Mutational analysis of a minibinder against a Pseudomonas lysozyme inhibitor domain protein

A loop glycine, whose lack of a side chain lets the binder approach its backbone, marks the site on this target, a C-type lysozyme inhibitor domain-containing protein from Pseudomonas. The site also spans several strands and a second, charged loop. All structures and binding changes described here are computed predictions, unconfirmed by measurement.

Target sequence: MNRYKGAAALLGLFMLAGCAGKDYADSQEWNRWVCDSQAEVFWRYADSTHEKVDVRMGGSDIVHRLSQEPAGSGVLYSDGTLSLHTKGEEGLIYRTANDDLLGRGCKAP

Starting binder, 78 residues: MSELEILKEYVENHYEEFFKLYEKYMASAGEDSLLKAASKMGEELAEIIGIKDKKAVKRIIKTWAYLDRDELEEYLRQ

Predicted starting complex, target first:
């Protein structure tokens, strides 16, 4: 189902009202990362300063908005439930409360 | 002083103790349990140093969990 993704919506709905309530993330394409386990992680920046990211695991439609937290190396994003730790062009994703690894070596294919 | 600065200072002044603790937790952990090992190490380290915010220490140690020792030593010299 790819016929008229966001482009078609743009044609019909720019009546103006405006883009009131439009979120920065809505204009961002998803980055797809694949982990060593073949798990998929989709993420995009949620603001222009890159302080926040949206993250969704493959197979789920639940989007988590994570914020930067102090880190020893790399950039750590978390919402207390899900953590994405990025360093360079790779990432590590895990459940924050119990440190269950969801994916490591996650990067663009 | 942030927890990261306190941890760096501890490593600087207690290098052998820090890496002995690192080996206790990290050397025997499998790849899929490195984060759990780092979290346990961070909790013990916070108690040793006297840092009240154990969550912050655990968070920092977890961001080092997948660095090899040379990478960690290079980072800590800064």
């Amino acid at each position: 189902m790819n016929r008229y993704k966001g482009a078609a919506a743009l044609l019909g709905l720019f009546m103006l009202a405006g883009c009131a309530g439009k979120d920065y993330a809505d204009s961002q394409e998803w980055n797809r990362w694949v982990c060593d386990s073949q798990a998929e992680v989709f993420w995009r920046y949620a603001d222009s300063t890159h302080e926040k990211v949206d993250v969704r695991m493959g197979g789920s439609d639940i989007v988590h908005r994570l914020s930067q937290e102090p880190a020893g190396s790399g950039v750590l994003y978390s919402d207390g439930t899900l953590s994405l730790h990025t360093k360079g062009e790779e990432g590590l994703i895990y459940r924050t409360a119990n440190d269950d690894l969801l994916g490591r070596g996650c990067k663009a294919p | 002083m942030s927890e990261l600065e306190i941890l760096k200072e501890y490593v600087e002044n207690h290098y052998e103790e820090f890496f002995k603790l690192y080996e206790k937790y990290m050397a025997s952990a499998g790849e899929d349990s490195l984060l759990k090992a780092a979290s346990k190490m961070g909790e013990e380290l916070a108690e040793i140093i006297g840092i009240k915010d154990k969550k912050a220490v655990k968070r920092i140690i977890k961001t080092w969990a997948y660095l090899d020792r040379d990478e960690l030593e290079e980072y800590l010299r800064q």

Each variant is built on and compared with the template, the best design so far. All mutations are in the binder.

1. Leu4Tyr/Asp32Ala/Lys36Arg. Leu4 touches target Gly72, Asp32 touches target Leu101, and Lys36 forms a salt bridge with target Asp100. The predicted effect is neutral, and the template stays. Tyr4 keeps its contact, while Ala32 and Arg36 only graze the target. The lost salt bridge may be dispensable, or offset by another mutation.

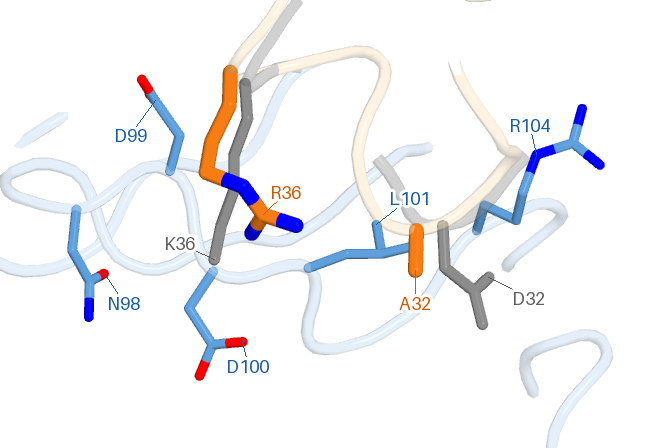
Lys36Arg and Asp32Ala near target Asp99, Asp100 and Leu101, with old side chains gray, new ones orange and target residues blue. Only one of the repeated predictions is pictured each time, with dashes for its possible hydrogen bonds; only those that persist from model to model count as bonds in the text.

2. Leu34Phe. Leu34, in helix 3, has no consistent target contact. The predicted effect is positive, and Phe34 enters the template. Its ring lies against target Leu92 and Arg104, probably reaching surface that leucine cannot. Binder Tyr66 also gains contacts with target His85, Lys87 and Glu90.

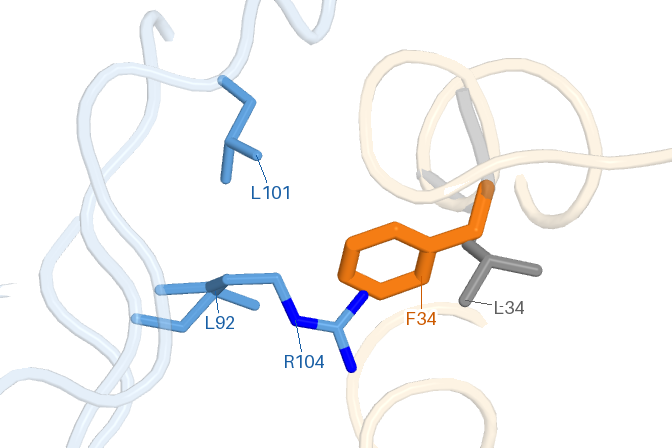
Leu34Phe with target Leu92, Leu101 and Arg104.

3. Leu35Tyr/Lys36Arg/Arg59Pro. Leu35 rests on target Leu92, Tyr94 and Asp99, while Lys36 and Arg59 pair with target Asp100 and Glu69, respectively. The predicted effect is strongly negative. No reliable binding mode emerges. Proline may distort helix 4 and tyrosine may crowd the strands, but neither is tested alone.

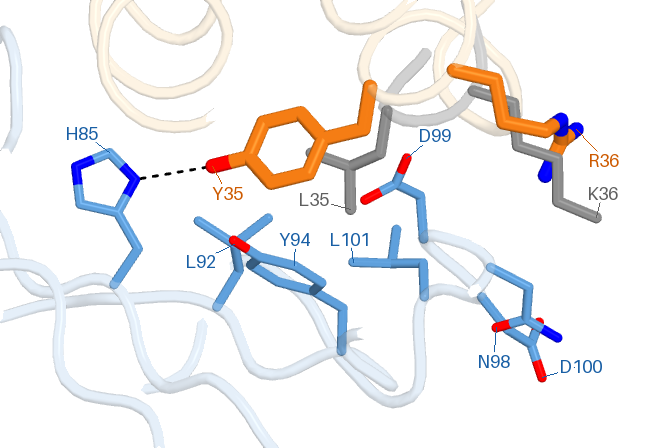
Leu35Tyr and Lys36Arg with target Leu92, Tyr94, Asp99 and Asp100.

4. Glu3Ile/Phe34Trp/Glu47Asp. Of these positions, only Phe34 contacts the target, at Leu92 and Arg104. A large negative effect is predicted. Trp34 keeps both partners, but binder Leu4, Leu35 and Arg59 each lose a contact, suggesting that the bigger ring shifts the binder.

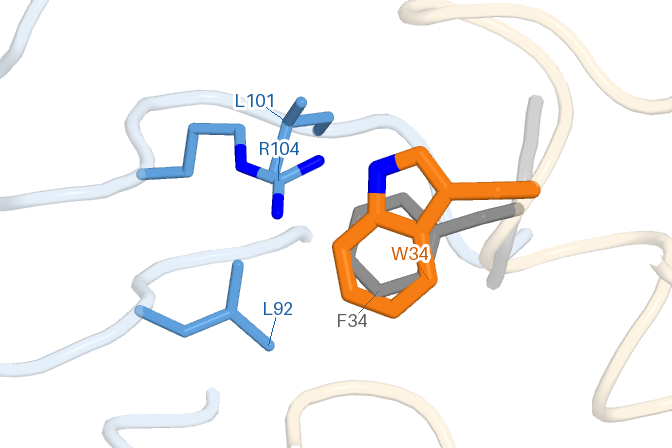
Phe34Trp with target Leu92, Leu101 and Arg104.

5. Arg59Met/Ile60Gln/Thr63Leu. On helix 4, Arg59 pairs with target Glu69, Ile60 touches target Gly72, and Thr63 hydrogen-bonds to the backbone of target Gly72 and Ser73. The prediction is strongly negative. The complex cannot be modelled with confidence. Loss of the threonine hydroxyl is one plausible cause, though the other mutations may contribute.

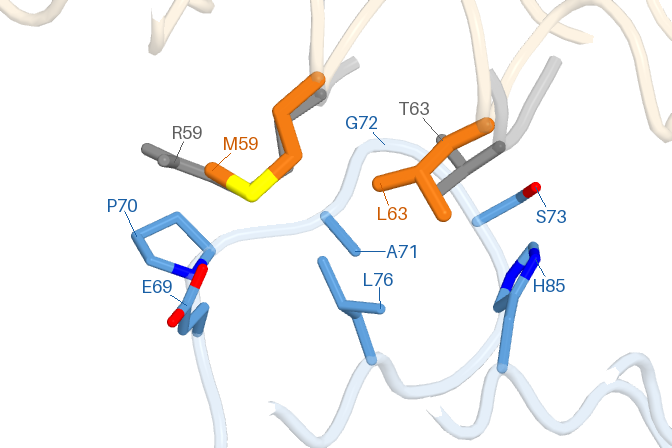
Thr63Leu and Arg59Met with target Glu69, Gly72, Ser73 and His85.

6. Glu31Leu. Glu31, in a loop, lies near the like-charged target Asp36. Here the predicted effect is negative. Leu31 leans on target Arg104, but a hydrophobic side chain probably suits this charged neighborhood less well than an acid.

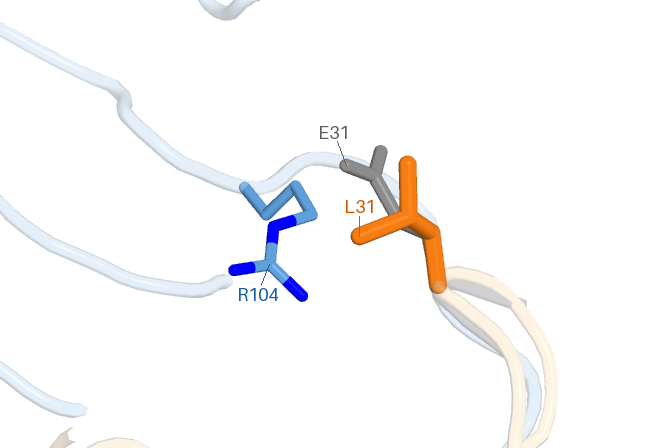
Glu31Leu with target Arg104.

7. Leu35Phe. Leu35 extends from helix 3 onto target Leu92, Tyr94 and Asp99. This single mutation has a strongly negative predicted effect. The binder no longer has a dependable placement, which suggests that the space fits leucine but not a rigid aromatic ring.

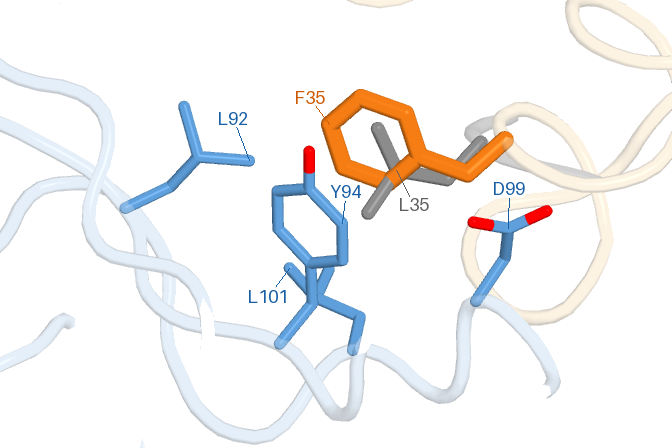
Leu35Phe with target Leu92, Tyr94, Asp99 and Leu101.

8. Glu31Asp. The acid near target Asp36 is shortened by one carbon. The predicted effect is neutral, so Glu31 stays. Asp31 makes a salt bridge and a backbone hydrogen bond with target Arg104, and the contacts do not explain why no gain follows.

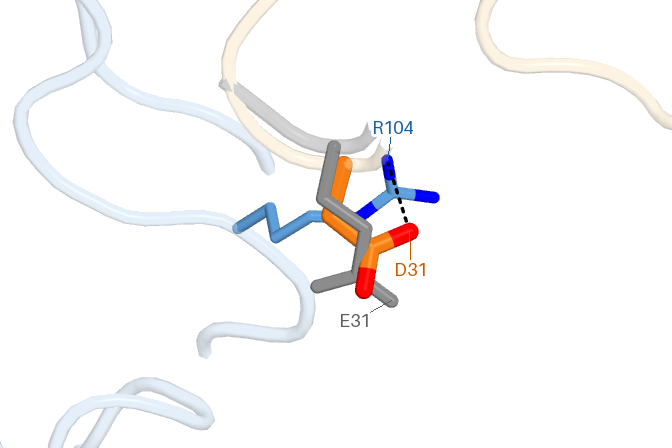
Glu31Asp with target Arg104.

9. Phe34Trp. The ring against target Leu92 and Arg104 is now enlarged alone. The predicted effect is negative. Trp34 retains those partners, but binder Leu4 and Leu35 again lose target Gly72 and Leu92, respectively, consistent with excess bulk. The steeper decline in variant 4 suggests that its other mutations add a cost.

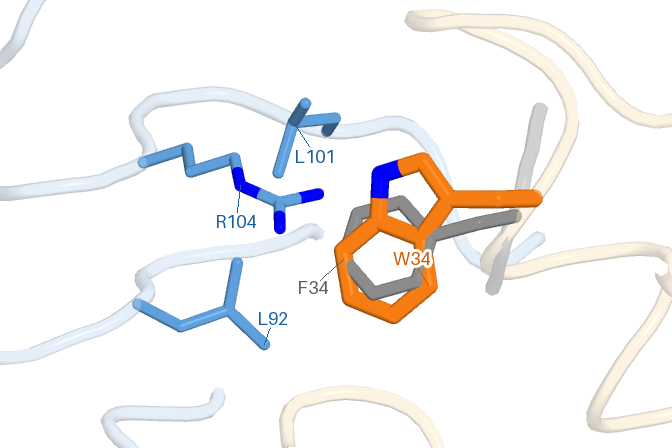
Phe34Trp beside target Leu92, Leu101 and Arg104.

10. Tyr75His. Tyr75, in helix 5, touches target Gly72 and hydrogen-bonds to its backbone. A positive effect is predicted, and His75 is carried forward. It preserves the hydrogen bond and rests on target Ser73, while binder Phe34 gains target Leu101. The smaller polar ring may fit the loop more comfortably.

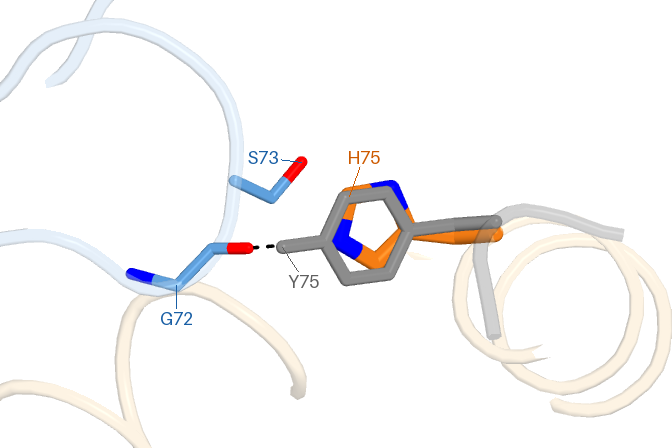
Tyr75His with target Gly72 and Ser73.

11. Glu31Asp/Gly50Asp/Arg59Leu. Glu31 now touches target Arg104, Gly50 is in a loop outside the interface, and Arg59 lies across target Glu69, Pro70 and Leu76. Predicted binding is essentially unchanged, and the template stands. Asp31 pairs with target Arg104. Leu59 cannot keep arginine's hydrogen bond to target Pro70 but still touches it and Leu76, so packing may suffice here.

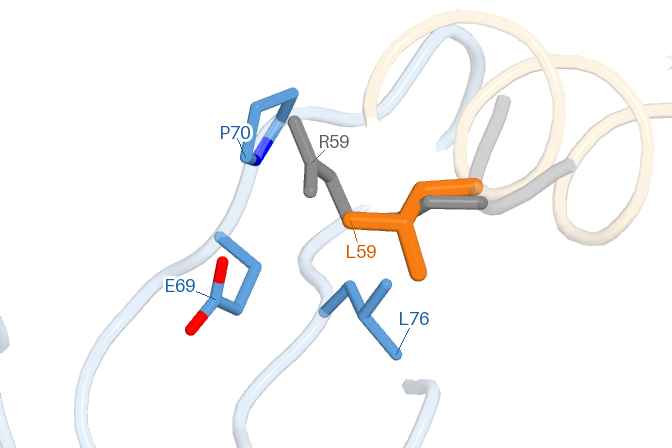
Arg59Leu with target Glu69, Pro70 and Leu76.

12. Lys8Arg. Lys8, in helix 1, has no lasting target contact. The predicted effect is neutral, and the mutation is not kept. Arg8 conserves the charge and also stays off the target, which probably accounts for the result.

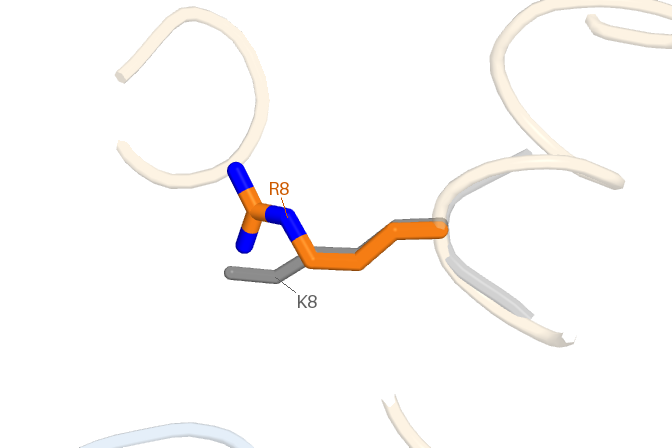
Lys8Arg, with no target residue near enough to draw.

13. Glu31Ala/Phe34Tyr/Ile60Ser. Glu31 touches target Arg104, Phe34 covers target Leu92, Leu101 and Arg104, and Ile60 grazes target Gly72. Together the mutations give a strongly negative prediction. No convincing docked structure results. A hydroxyl among leucines, a lost acid or poorer packing of helix 4 could each be responsible.

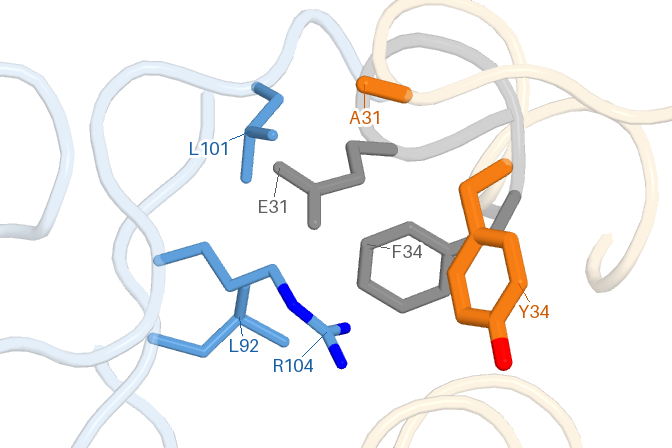
Phe34Tyr and Glu31Ala with target Leu92, Leu101 and Arg104.

14. Met26Glu. Met26, in helix 2, does not engage the target. The prediction is neutral, leaving the template as it is. Glu26 likewise finds no partner, and the contacts gained and lost elsewhere may balance out.

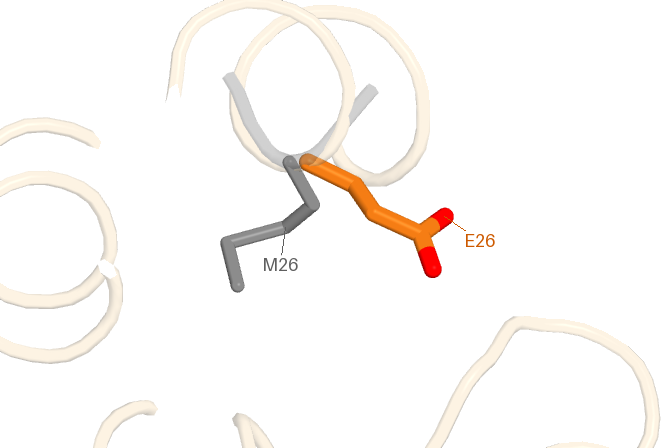
Met26Glu, with no target residue in range.

15. Trp64His. Trp64, in helix 4, lies against target Gly72 and hydrogen-bonds to its backbone. The predicted effect is large and negative. His64 makes no stable target contact, and binder Tyr66 loses target Glu90. Histidine probably lacks the reach and broad face that let the indole hold the glycine.

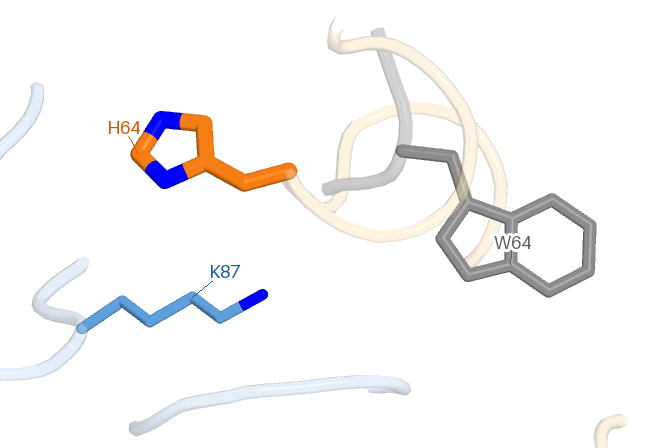
Trp64His with target Lys87, the old binder overlaid on the new pose.

16. Gly50Asp/Ile51Val/Arg59Leu. The two loop residues are off the interface, while Arg59 spans target Glu69, Pro70 and Leu76. The predicted effect is positive, and all three mutations join the template. Leu59 rests on target Glu69 and Leu76, and binder Ala56 and Ile60 gain target Pro70 and Ala71, respectively, suggesting that helix 4 settles closer. Variant 11 shares two of these mutations, so the difference may come from adding Val51 or keeping Glu31.

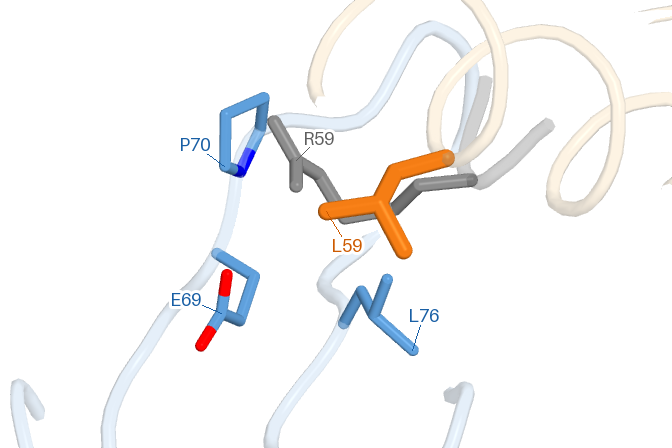
Arg59Leu beside target Glu69, Pro70 and Leu76.

17. Leu4Gln/Lys55His/His75Leu. Leu4 touches target Gly72, Lys55 brushes target Glu69, and His75 hydrogen-bonds to target Gly72. The predicted effect is neutral, and none is retained. His55 is off the target, and Leu75 touches target Ser73 but loses the hydrogen bond. Gln4 forms its own bond to the target Gly72 backbone, perhaps compensating.

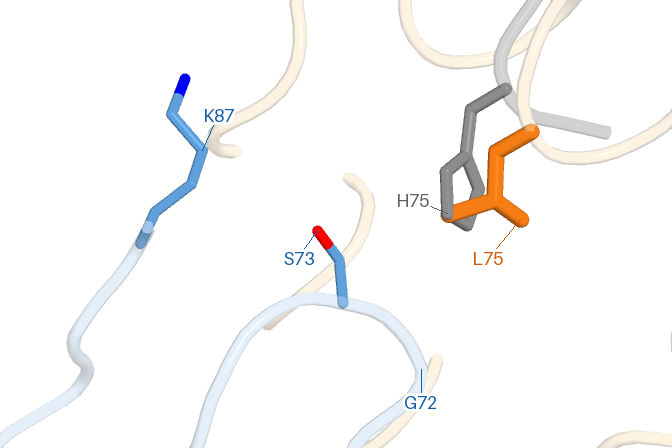
His75Leu with target Gly72, Ser73 and Lys87.

The best design is variant 16, carrying Leu34Phe/Gly50Asp/Ile51Val/Arg59Leu/Tyr75His. Relative to the start, the predicted effect is strongly positive, and the interface is modelled with confidence.

Final binder: MSELEILKEYVENHYEEFFKLYEKYMASAGEDSFLKAASKMGEELAEIIDVKDKKAVKLIIKTWAYLDRDELEEHLRQ

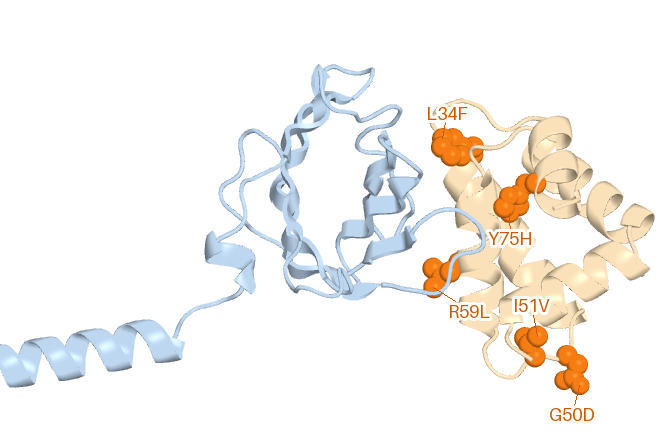
The final complex, with the target pale blue, the binder pale orange and side chains that differ from the start as orange spheres.

The predictions favor a binder that surrounds target Gly72 with hydrogen bonds to its backbone, here from binder Thr63, Trp64 and His75. Tryptophan is strongly preferred to histidine at binder position 64, and histidine is preferred to tyrosine at 75. The case for Thr63 is less direct, as it changes only in combination. Binder position 59 accepts leucine against target Leu76 and appears not to need a charge.

On helix 3, the predictions favor closely sized hydrophobic side chains: phenylalanine at 34, against target Leu101, and leucine at 35, against target Tyr94. Polar contacts border them, with binder Ser39 and Lys62 meeting target Asp99, and an acid at binder position 31 facing target Arg104. The substitutions to avoid are tryptophan at 34, an aromatic ring at 35 and leucine at 31. Tyrosine at 34, proline at 59 and polar residues at 60 are also suspect, although they appear only alongside other mutations.